The target was a DUF1902 domain-containing protein from Streptosporangiaceae: MTAHRLTFKVTRSRALDTGEDVWVALAVGAPGSVSGESLAELVEEVEAVKHFCLGLPKETPVSVEYVYELPGLPQDVLTSYRRERAHLDESARAIAVRLREAGLSERDSAMLLDVPESRTDLLERSA

The starting antibody Fv, with its heavy (H:) and light (L:) chains each numbered sequentially, was: VH: QVQLVESGPGRVKPSQTLSLTCTVSGDSISKNRRIWNWIRQPAGKELEWIGRIFANGFPQYNPSLKSRVTISVDRSKNEFSLTLNSVTAADTAVYFCGRMVPDRGLDYWGQGTLVTVSS VL: AIQMTQSPSTLSASVGDRVTITCRASQDVYKYLAWYQQKPGKAPKLLIYDADSLESGVPTRFSGSGSGTEFTLTISSLQPDDFASYYCQQYRRYVTFGRGTKVEIK

Predicted complex (target, then binder):
Amino acid sequence: MTAHRLTFKVTRSRALDTGEDVWVALAVGAPGSVSGESLAELVEEVEAVKHFCLGLPKETPVSVEYVYELPGLPQDVLTSYRRERAHLDESARAIAVRLREAGLSERDSAMLLDVPESRTDLLERSA
Amino acid sequence: QVQLVESGPGRVKPSQTLSLTCTVSGDSISKNRRIWNWIRQPAGKELEWIGRIFANGFPQYNPSLKSRVTISVDRSKNEFSLTLNSVTAADTAVYFCGRMVPDRGLDYWGQGTLVTVSS
Amino acid sequence: AIQMTQSPSTLSASVGDRVTITCRASQDVYKYLAWYQQKPGKAPKLLIYDADSLESGVPTRFSGSGSGTEFTLTISSLQPDDFASYYCQQYRRYVTFGRGTKVEIK
Repeated sequence: MTAHRLTFKVTRSRALDTGEDVWVALAVGAPGSVSGESLAELVEEVEAVKHFCLGLPKETPVSVEYVYELPGLPQDVLTSYRRERAHLDESARAIAVRLREAGLSERDSAMLLDVPESRTDLLERSA
Repeated sequence: QVQLVESGPGRVKPSQTLSLTCTVSGDSISKNRRIWNWIRQPAGKELEWIGRIFANGFPQYNPSLKSRVTISVDRSKNEFSLTLNSVTAADTAVYFCGRMVPDRGLDYWGQGTLVTVSS
Repeated sequence: AIQMTQSPSTLSASVGDRVTITCRASQDVYKYLAWYQQKPGKAPKLLIYDADSLESGVPTRFSGSGSGTEFTLTISSLQPDDFASYYCQQYRRYVTFGRGTKVEIK
């Protein structure tokens, strides 16, 4: 199945009516513009319009990519941080498998990895 | 209550530029999920979509009119406008403005304004 | 461009009749289809959106069906207020209207 992708460029802007800072998302290569007072609100608005922006049925899976453009933060710094965190999580999962094979509990494994027990995504054997 | 009102000259001479403004009340031109449209209907004929503009200022135009059409937004006045260049008698029509939301066609229309192209 | 073929162009009917109007798209528009009612000298009024969703305030005798390329507007029991022109409209890619169907008194 072909994956459908839609990229939104996200910036901070000043609302014309209130003068308050808001998040603005602009579709890249497609029509669409939404805003929100928080990133959570912004994401809700993007999810509500993504199929219309691409002319696709609402049941069609659409992967949304967000590219954040913030003053004083080079684009690659946030991207590199998120990549490094993903890599660390992958390493933690690999280590957790070995700790489980050695007979350690999830609690002891979380302590050794220096992660909360709530990070079950890291501590449990993935499917 | 959302209301759209078209305004502009009722008569334009051939080869000149037709300019119309749609004033929006009861809603904000910049609000999420709003797409602002122009539609026309010559007397006794079919509805023809002219184009639309999104909140981010991105326009889309009917390909048959694209070379002559400009749609723009004035956020400070809560208005959007239509400019149609090089008009002929074939451009005589009632012109409507309309609001579209992504999941629901054109839910609010202006009452329309007649523009006659004649010498 | 996506062409919309609407039939019939004119339909004569009596109060109480069941009326069916069809609309065919030249390309798949999924459910990005709306129906409008227009009376002489007035702006069109939205009846149906998303092919089969009834707009608020529209009488339940109006219904829409279809997806893809074939669509139908049905008036289950025609009332005097329903003598008007009806238009389909796709909004998947740009906007295209059907040529309209005039519903007249028989």

Every complex described here was modelled, and every binding outcome is a prediction from those models, not a measurement.

## Variant 1: L:Arg92

The first substitution was L:Arg92→His in CDR-L3, and predicted affinity was lower than for its parent, the starting design. The arginine had rested against the target's Gly55 and hydrogen-bonded to its backbone. The variant could not be placed reliably, so we can only infer that the shorter histidine failed to reach that backbone.

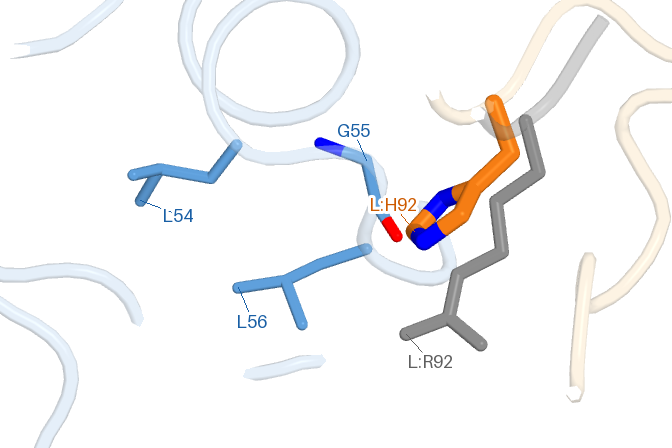
L:Arg92→His, with the old side chain in gray, the new one in orange, and target residues Leu54, Gly55 and Leu56 in blue. Dashes in these pictures mark polar contacts in a single prediction; the text counts only contacts that most of the models share.

## Variant 2: L:Tyr30, L:Tyr32 and L:Arg92

Together, L:Tyr30→Pro, L:Tyr32→Ile and L:Arg92→Met had a negative predicted effect. In the parent's CDR-L1, L:Tyr30 lay against the target's Pro57, while L:Tyr32 touched Phe52, Gly55 and Leu56 and hydrogen-bonded to the backbone of His51 and Leu56. No trustworthy pose emerged. None of the new side chains can donate a hydrogen bond, a plausible cost, but the blame could not be divided among them.

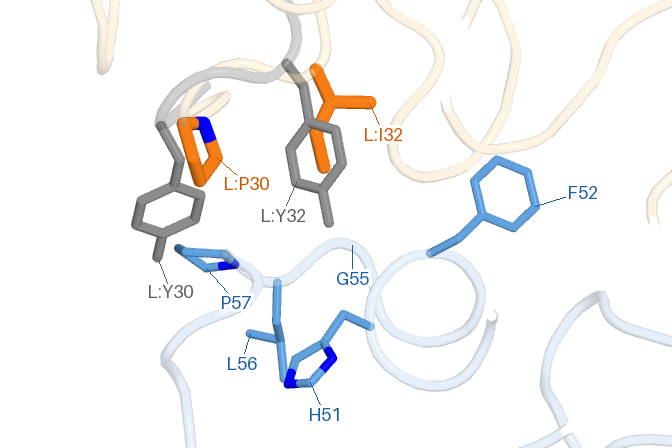
L:Tyr32→Ile and L:Tyr30→Pro beside target residues His51, Phe52, Gly55, Leu56 and Pro57.

## Variant 3: L:Tyr30

On its own, L:Tyr30→Thr left predicted affinity about the same, and the parent was kept. This hinted that an aromatic ring against the target's Pro57 was dispensable, although the model was too uncertain to show what threonine did instead.

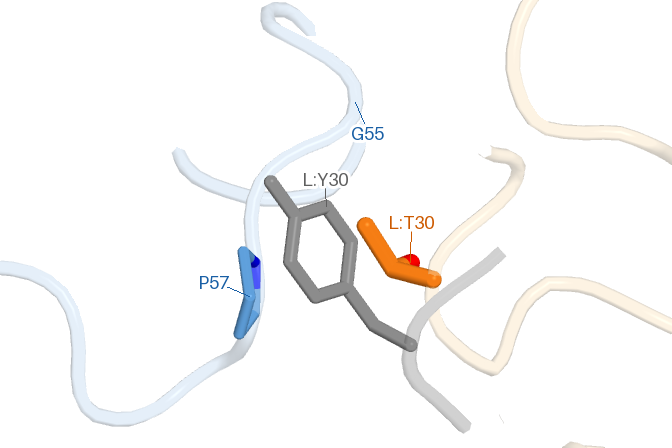
L:Tyr30→Thr near target residues Gly55 and Pro57.

## Variant 4: H:Ile35

Over in CDR-H1, the predicted effect of H:Ile35→Leu was neutral. Both side chains sat against the target's Phe52, as one might expect of two hydrophobic isomers. Nearby contacts shifted: H:Asn56 gained a hydrogen bond to the target's Ser33, for example, while H:Asn32 lost its packing against Val34 and Ser35. Gains and losses may have cancelled, and the substitution was not carried forward.

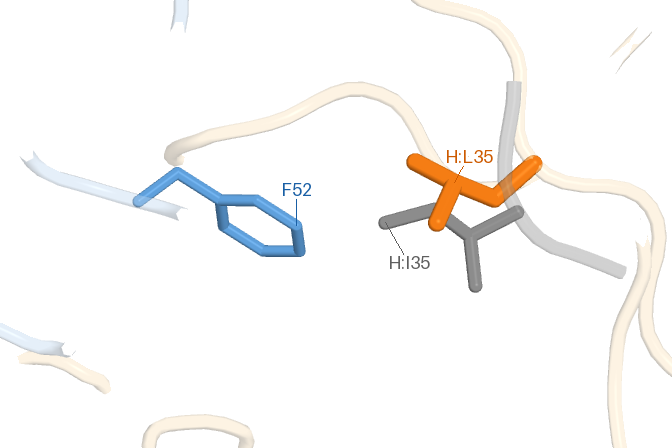
H:Ile35→Leu next to the target's Phe52.

## Variant 5: L:Tyr94

With L:Tyr94→Gln in CDR-L3, the antibody was expected to bind about as well as the parent. Neither residue made lasting contact with the target, which probably explains the indifference. The tyrosine stayed.

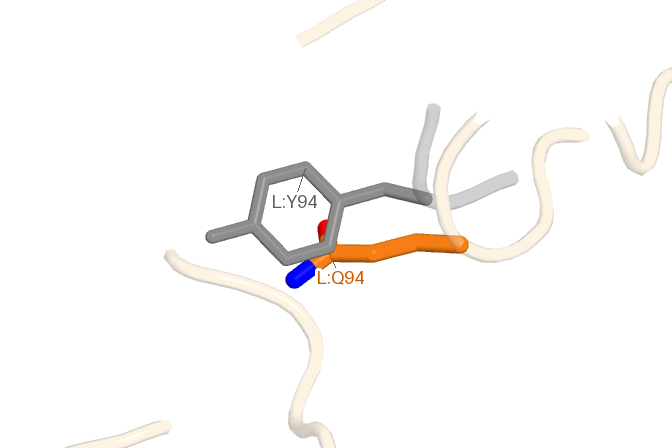
L:Tyr94→Gln, with no target residue close enough to be drawn.

## Variant 6: H:Ile35, H:Pro102 and L:Tyr30

Combining H:Ile35→Tyr, H:Pro102→Arg and L:Tyr30→Asn gave lower predicted affinity. In the parent, H:Ile35 and the CDR-H3 residue H:Pro102 both leaned on the target's Phe52, and L:Tyr30 on Pro57. A bulky tyrosine and a charged arginine may have crowded the hydrophobic surroundings of Phe52. With three substitutions and no dependable structure, that remained a guess.

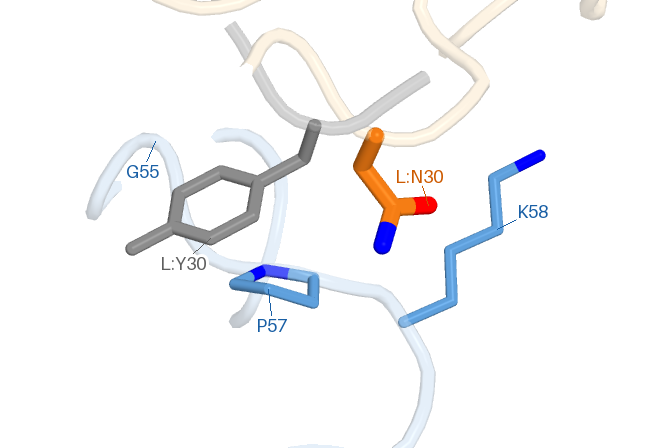
L:Tyr30→Asn with target residues Gly55, Pro57 and Lys58.

## Variant 7: L:Tyr30

The variant carrying L:Tyr30→Met was expected to be a weaker binder. A flexible chain replaced the ring that had met the target's Pro57, and its placement was unresolved. Losing the ring could hardly be the whole story, because threonine had been tolerated here. The contacts did not explain the difference.

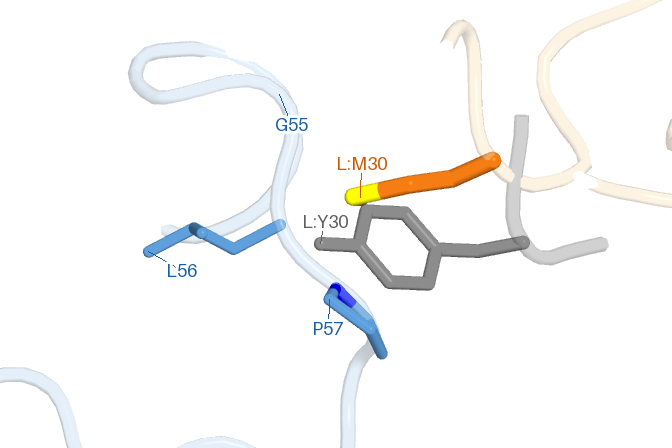
L:Tyr30→Met alongside target residues Gly55, Leu56 and Pro57.

## Variant 8: L:Tyr32

For L:Tyr32→Leu, the predicted effect was negative, so the starting design remained the parent. This tyrosine had done two jobs, packing against the target's Phe52, Gly55 and Leu56 and hydrogen-bonding to the backbone of His51 and Leu56. Leucine offers hydrophobic surface but has neither ring nor hydroxyl. Its pose was uncertain, but the result, like that of the combination containing isoleucine here, suggested that hydrophobicity alone was not enough.

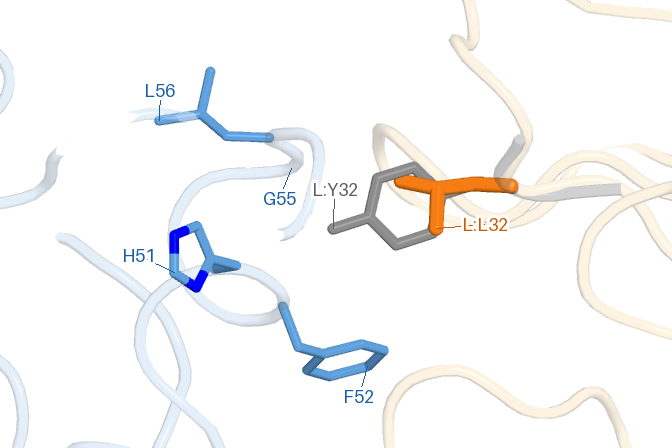
L:Tyr32→Leu among target residues His51, Phe52, Gly55 and Leu56.

## Variant 9: H:Asn56

In CDR-H2, H:Asn56→Glu gave much higher predicted affinity, and this variant became the parent. Asparagine had simply rested against the target's Leu26 and Ser33. Glutamate lay against Val24, Ser33, Val34 and Ser35, and hydrogen-bonded to both serines and to the backbone of Ser35. Its neighbours adjusted too, with H:Phe58 moving from the target's Pro31 to Leu26 and Ser33, and H:Phe54 picking up Gly32.

Why might glutamate suit this spot? It is one carbon longer than asparagine and ends in a carboxylate, a good acceptor for serine hydroxyls and backbone amides. It probably reached donors along the target's strand that asparagine had left unused.

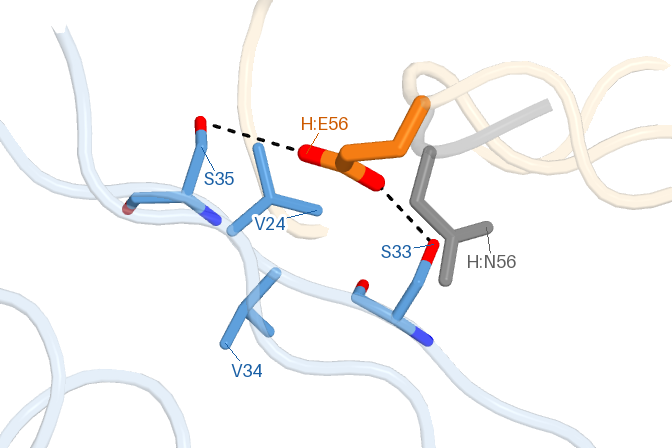
H:Asn56→Glu, with the old binder laid onto the new pose, beside target residues Val24, Ser33, Val34 and Ser35.

## Variant 10: H:Phe54

Two positions away, H:Phe54→Trp had a positive predicted effect and was carried forward with the glutamate. Phenylalanine had touched the target's Pro31, Gly32 and Phe52, whereas tryptophan touched Gly32, Ser33 and Phe52, and H:Phe58 gave up its contact with Ser33. The larger ring may have better filled the space between the target's strand and the helix bearing Phe52.

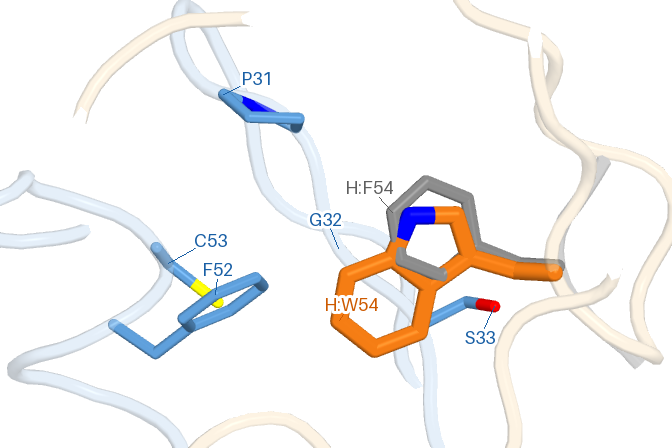
H:Phe54→Trp with target residues Pro31, Gly32, Ser33, Phe52 and Cys53.

## Variant 11: H:Glu56, H:Phe58 and L:Tyr30

Next came H:Glu56→Asp, H:Phe58→Tyr and L:Tyr30→Gln, and the result was expected to be a weaker binder than the parent. Aspartate only grazed the target's Ser33, Val34 and Ser35, without glutamate's hydrogen bonds. H:Tyr58 contacted the target's Leu26 as well as Pro31, and L:Gln30 reached Leu56 as well as Pro57. The likeliest culprit was therefore aspartate, with the same charge on a shorter arm, though it was never tested alone.

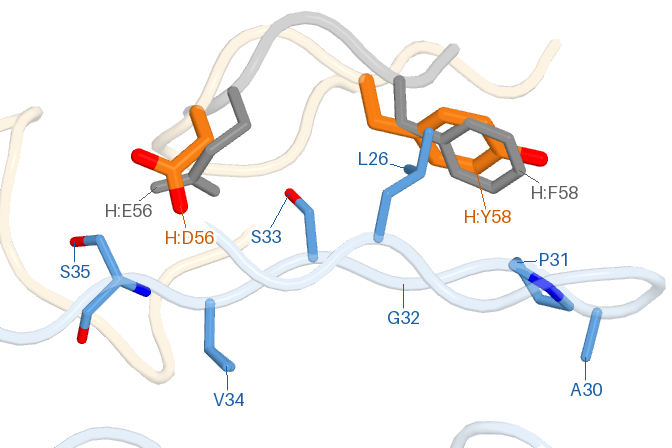
H:Glu56→Asp and H:Phe58→Tyr near the target's Leu26 and the stretch from Ala30 to Ser35.

## Variant 12: H:Phe58

After H:Phe58→Thr, predicted affinity was essentially unchanged, and the parent was retained. The phenylalanine had lain against the target's Pro31, while threonine merely brushed Leu26. Apparently this CDR-H2 ring contributed little, a reminder that a residue can touch the target without being needed.

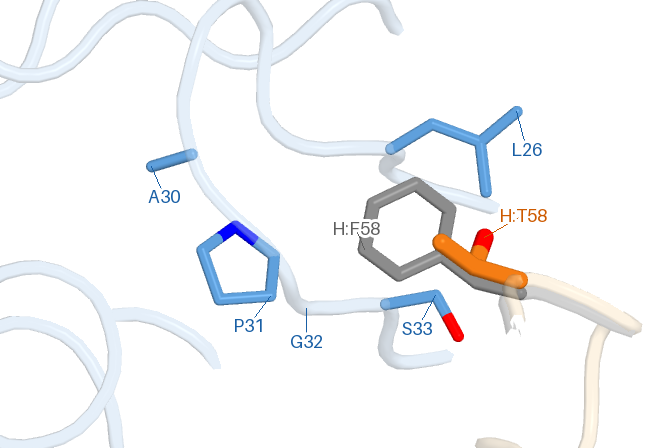
H:Phe58→Thr beside target residues Leu26, Ala30, Pro31, Gly32 and Ser33.

## Variant 13: H:Phe58, H:Pro102 and L:Tyr91

A variant joining H:Phe58→Thr, H:Pro102→Val and L:Tyr91→Asp was expected to be a stronger binder, and it became the parent. H:Thr58 had no stable contact with the target. H:Val102 met the target's Val49 and Phe52, just as proline had. In CDR-L3, L:Asp91 settled against Phe52, which the tyrosine had only skimmed, and elsewhere H:Trp54 gained contact with the target's Cys53.

Since threonine alone had been neutral, the gain plausibly came from a better fit around Phe52. Whether that was owed to the valine, the aspartate or the combination could not be separated.

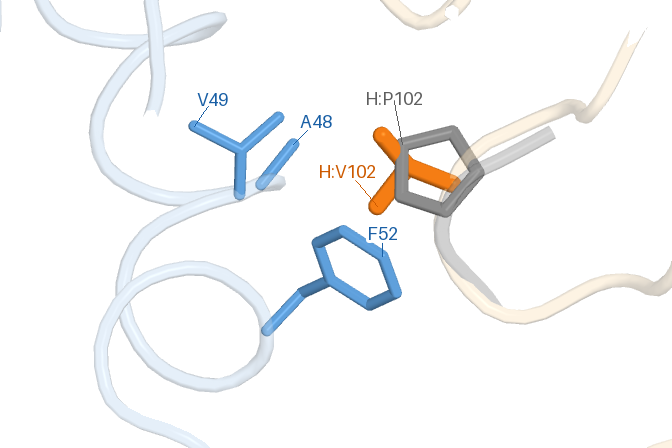
H:Pro102→Val next to target residues Ala48, Val49 and Phe52.

## Variant 14: H:Lys31, H:Asp103 and L:Tyr94

The substitutions H:Lys31→Arg, H:Asp103→Tyr and L:Tyr94→Leu made no appreciable difference to predicted affinity and were not kept. Positions H:31 and L:94 had no persistent target contact before or after. In CDR-H3, H:Asp103 had formed a salt bridge with the target's Lys58. Tyrosine instead packed against Val49, His51, Phe52 and Lys58 and hydrogen-bonded to the backbone of Ala48, His51 and Phe52, while H:Trp54 lost touch with Cys53. All those new contacts may only have repaid what was given up.

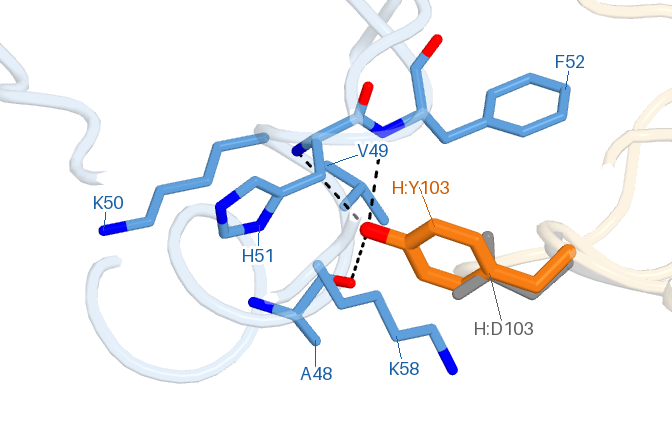
H:Asp103→Tyr with the target's Lys58 and the stretch from Ala48 to Phe52.

## Variant 15: H:Ser30, H:Asn32 and H:Trp54

With H:Ser30→Arg, H:Asn32→Trp and H:Trp54→Leu, predicted affinity was far lower. In the parent, H:Ser30 hardly reached the target, but H:Asn32 fitted against the target's Val34 and Glu45 and hydrogen-bonded to the backbone of Ser35. H:Trp54 spanned Pro31, Gly32, Ser33, Phe52 and Cys53. Forcing bulk into a small polar site while shrinking a broad aromatic contact could have disrupted both. No reliable complex was obtained, however, and no single substitution could be blamed.

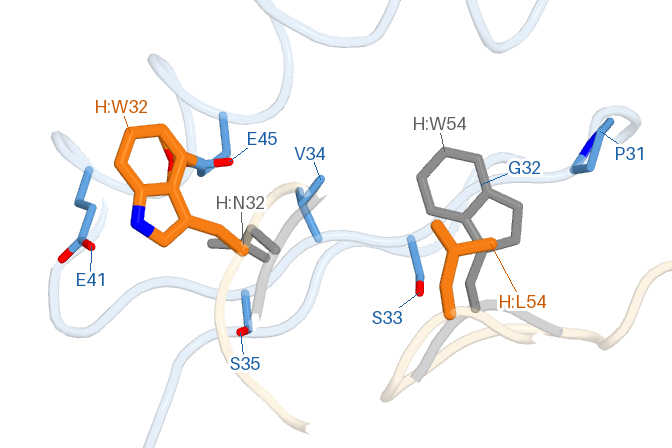
H:Trp54→Leu and H:Asn32→Trp near target residues Pro31 to Ser35, Glu41 and Glu45.

## What this target wants from a binder

The best design was variant 13, with this sequence: VH: QVQLVESGPGRVKPSQTLSLTCTVSGDSISKNRRIWNWIRQPAGKELEWIGRIWAEGTPQYNPSLKSRVTISVDRSKNEFSLTLNSVTAADTAVYFCGRMVVDRGLDYWGQGTLVTVSS VL: AIQMTQSPSTLSASVGDRVTITCRASQDVYKYLAWYQQKPGKAPKLLIYDADSLESGVPTRFSGSGSGTEFTLTISSLQPDDFASYYCQQDRRYVTFGRGTKVEIK

It carried H:Phe54→Trp, H:Asn56→Glu, H:Phe58→Thr, H:Pro102→Val and L:Tyr91→Asp. Its predicted affinity was far higher than that of the starting antibody, and its interface was modelled with confidence.

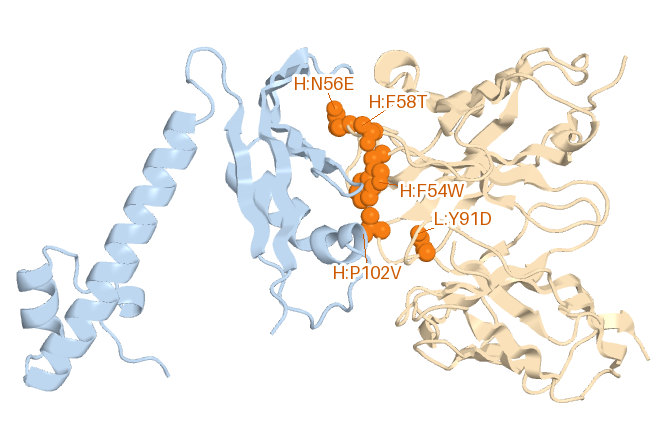
The whole final complex, with the target in pale blue, the binder in pale orange and the side chains that differ from the start as orange spheres.

The predictions favored, above all, glutamate at H:56, apparently for its reach to the target's strand around Ser33, although its exact hydrogen bonds varied between models. They also favored close packing around the target's Phe52, with a large aromatic at H:54 and compact hydrophobic residues at H:35 and H:102. H:Val102 and L:Asp91 were supported only as part of a combination.

On the light chain, the predictions favored keeping L:Tyr32 and L:Arg92, which hydrogen-bonded to the target's backbone at His51, Gly55 and Leu56. The best design also retained the small polar H:Asn32 and salt bridges from H:Arg33 to the target's Glu45 and from H:Asp103 to Lys58, though none was tested in isolation. H:58 and L:94 were more forgiving, while L:30 accepted threonine but not methionine.

The substitutions to avoid, on these predictions, were those that removed the light chain's backbone-binding side chains. Less certainly, because they came in combinations, so were shortening H:Glu56, shrinking H:Trp54, and putting bulky residues at H:32, H:35 or H:102.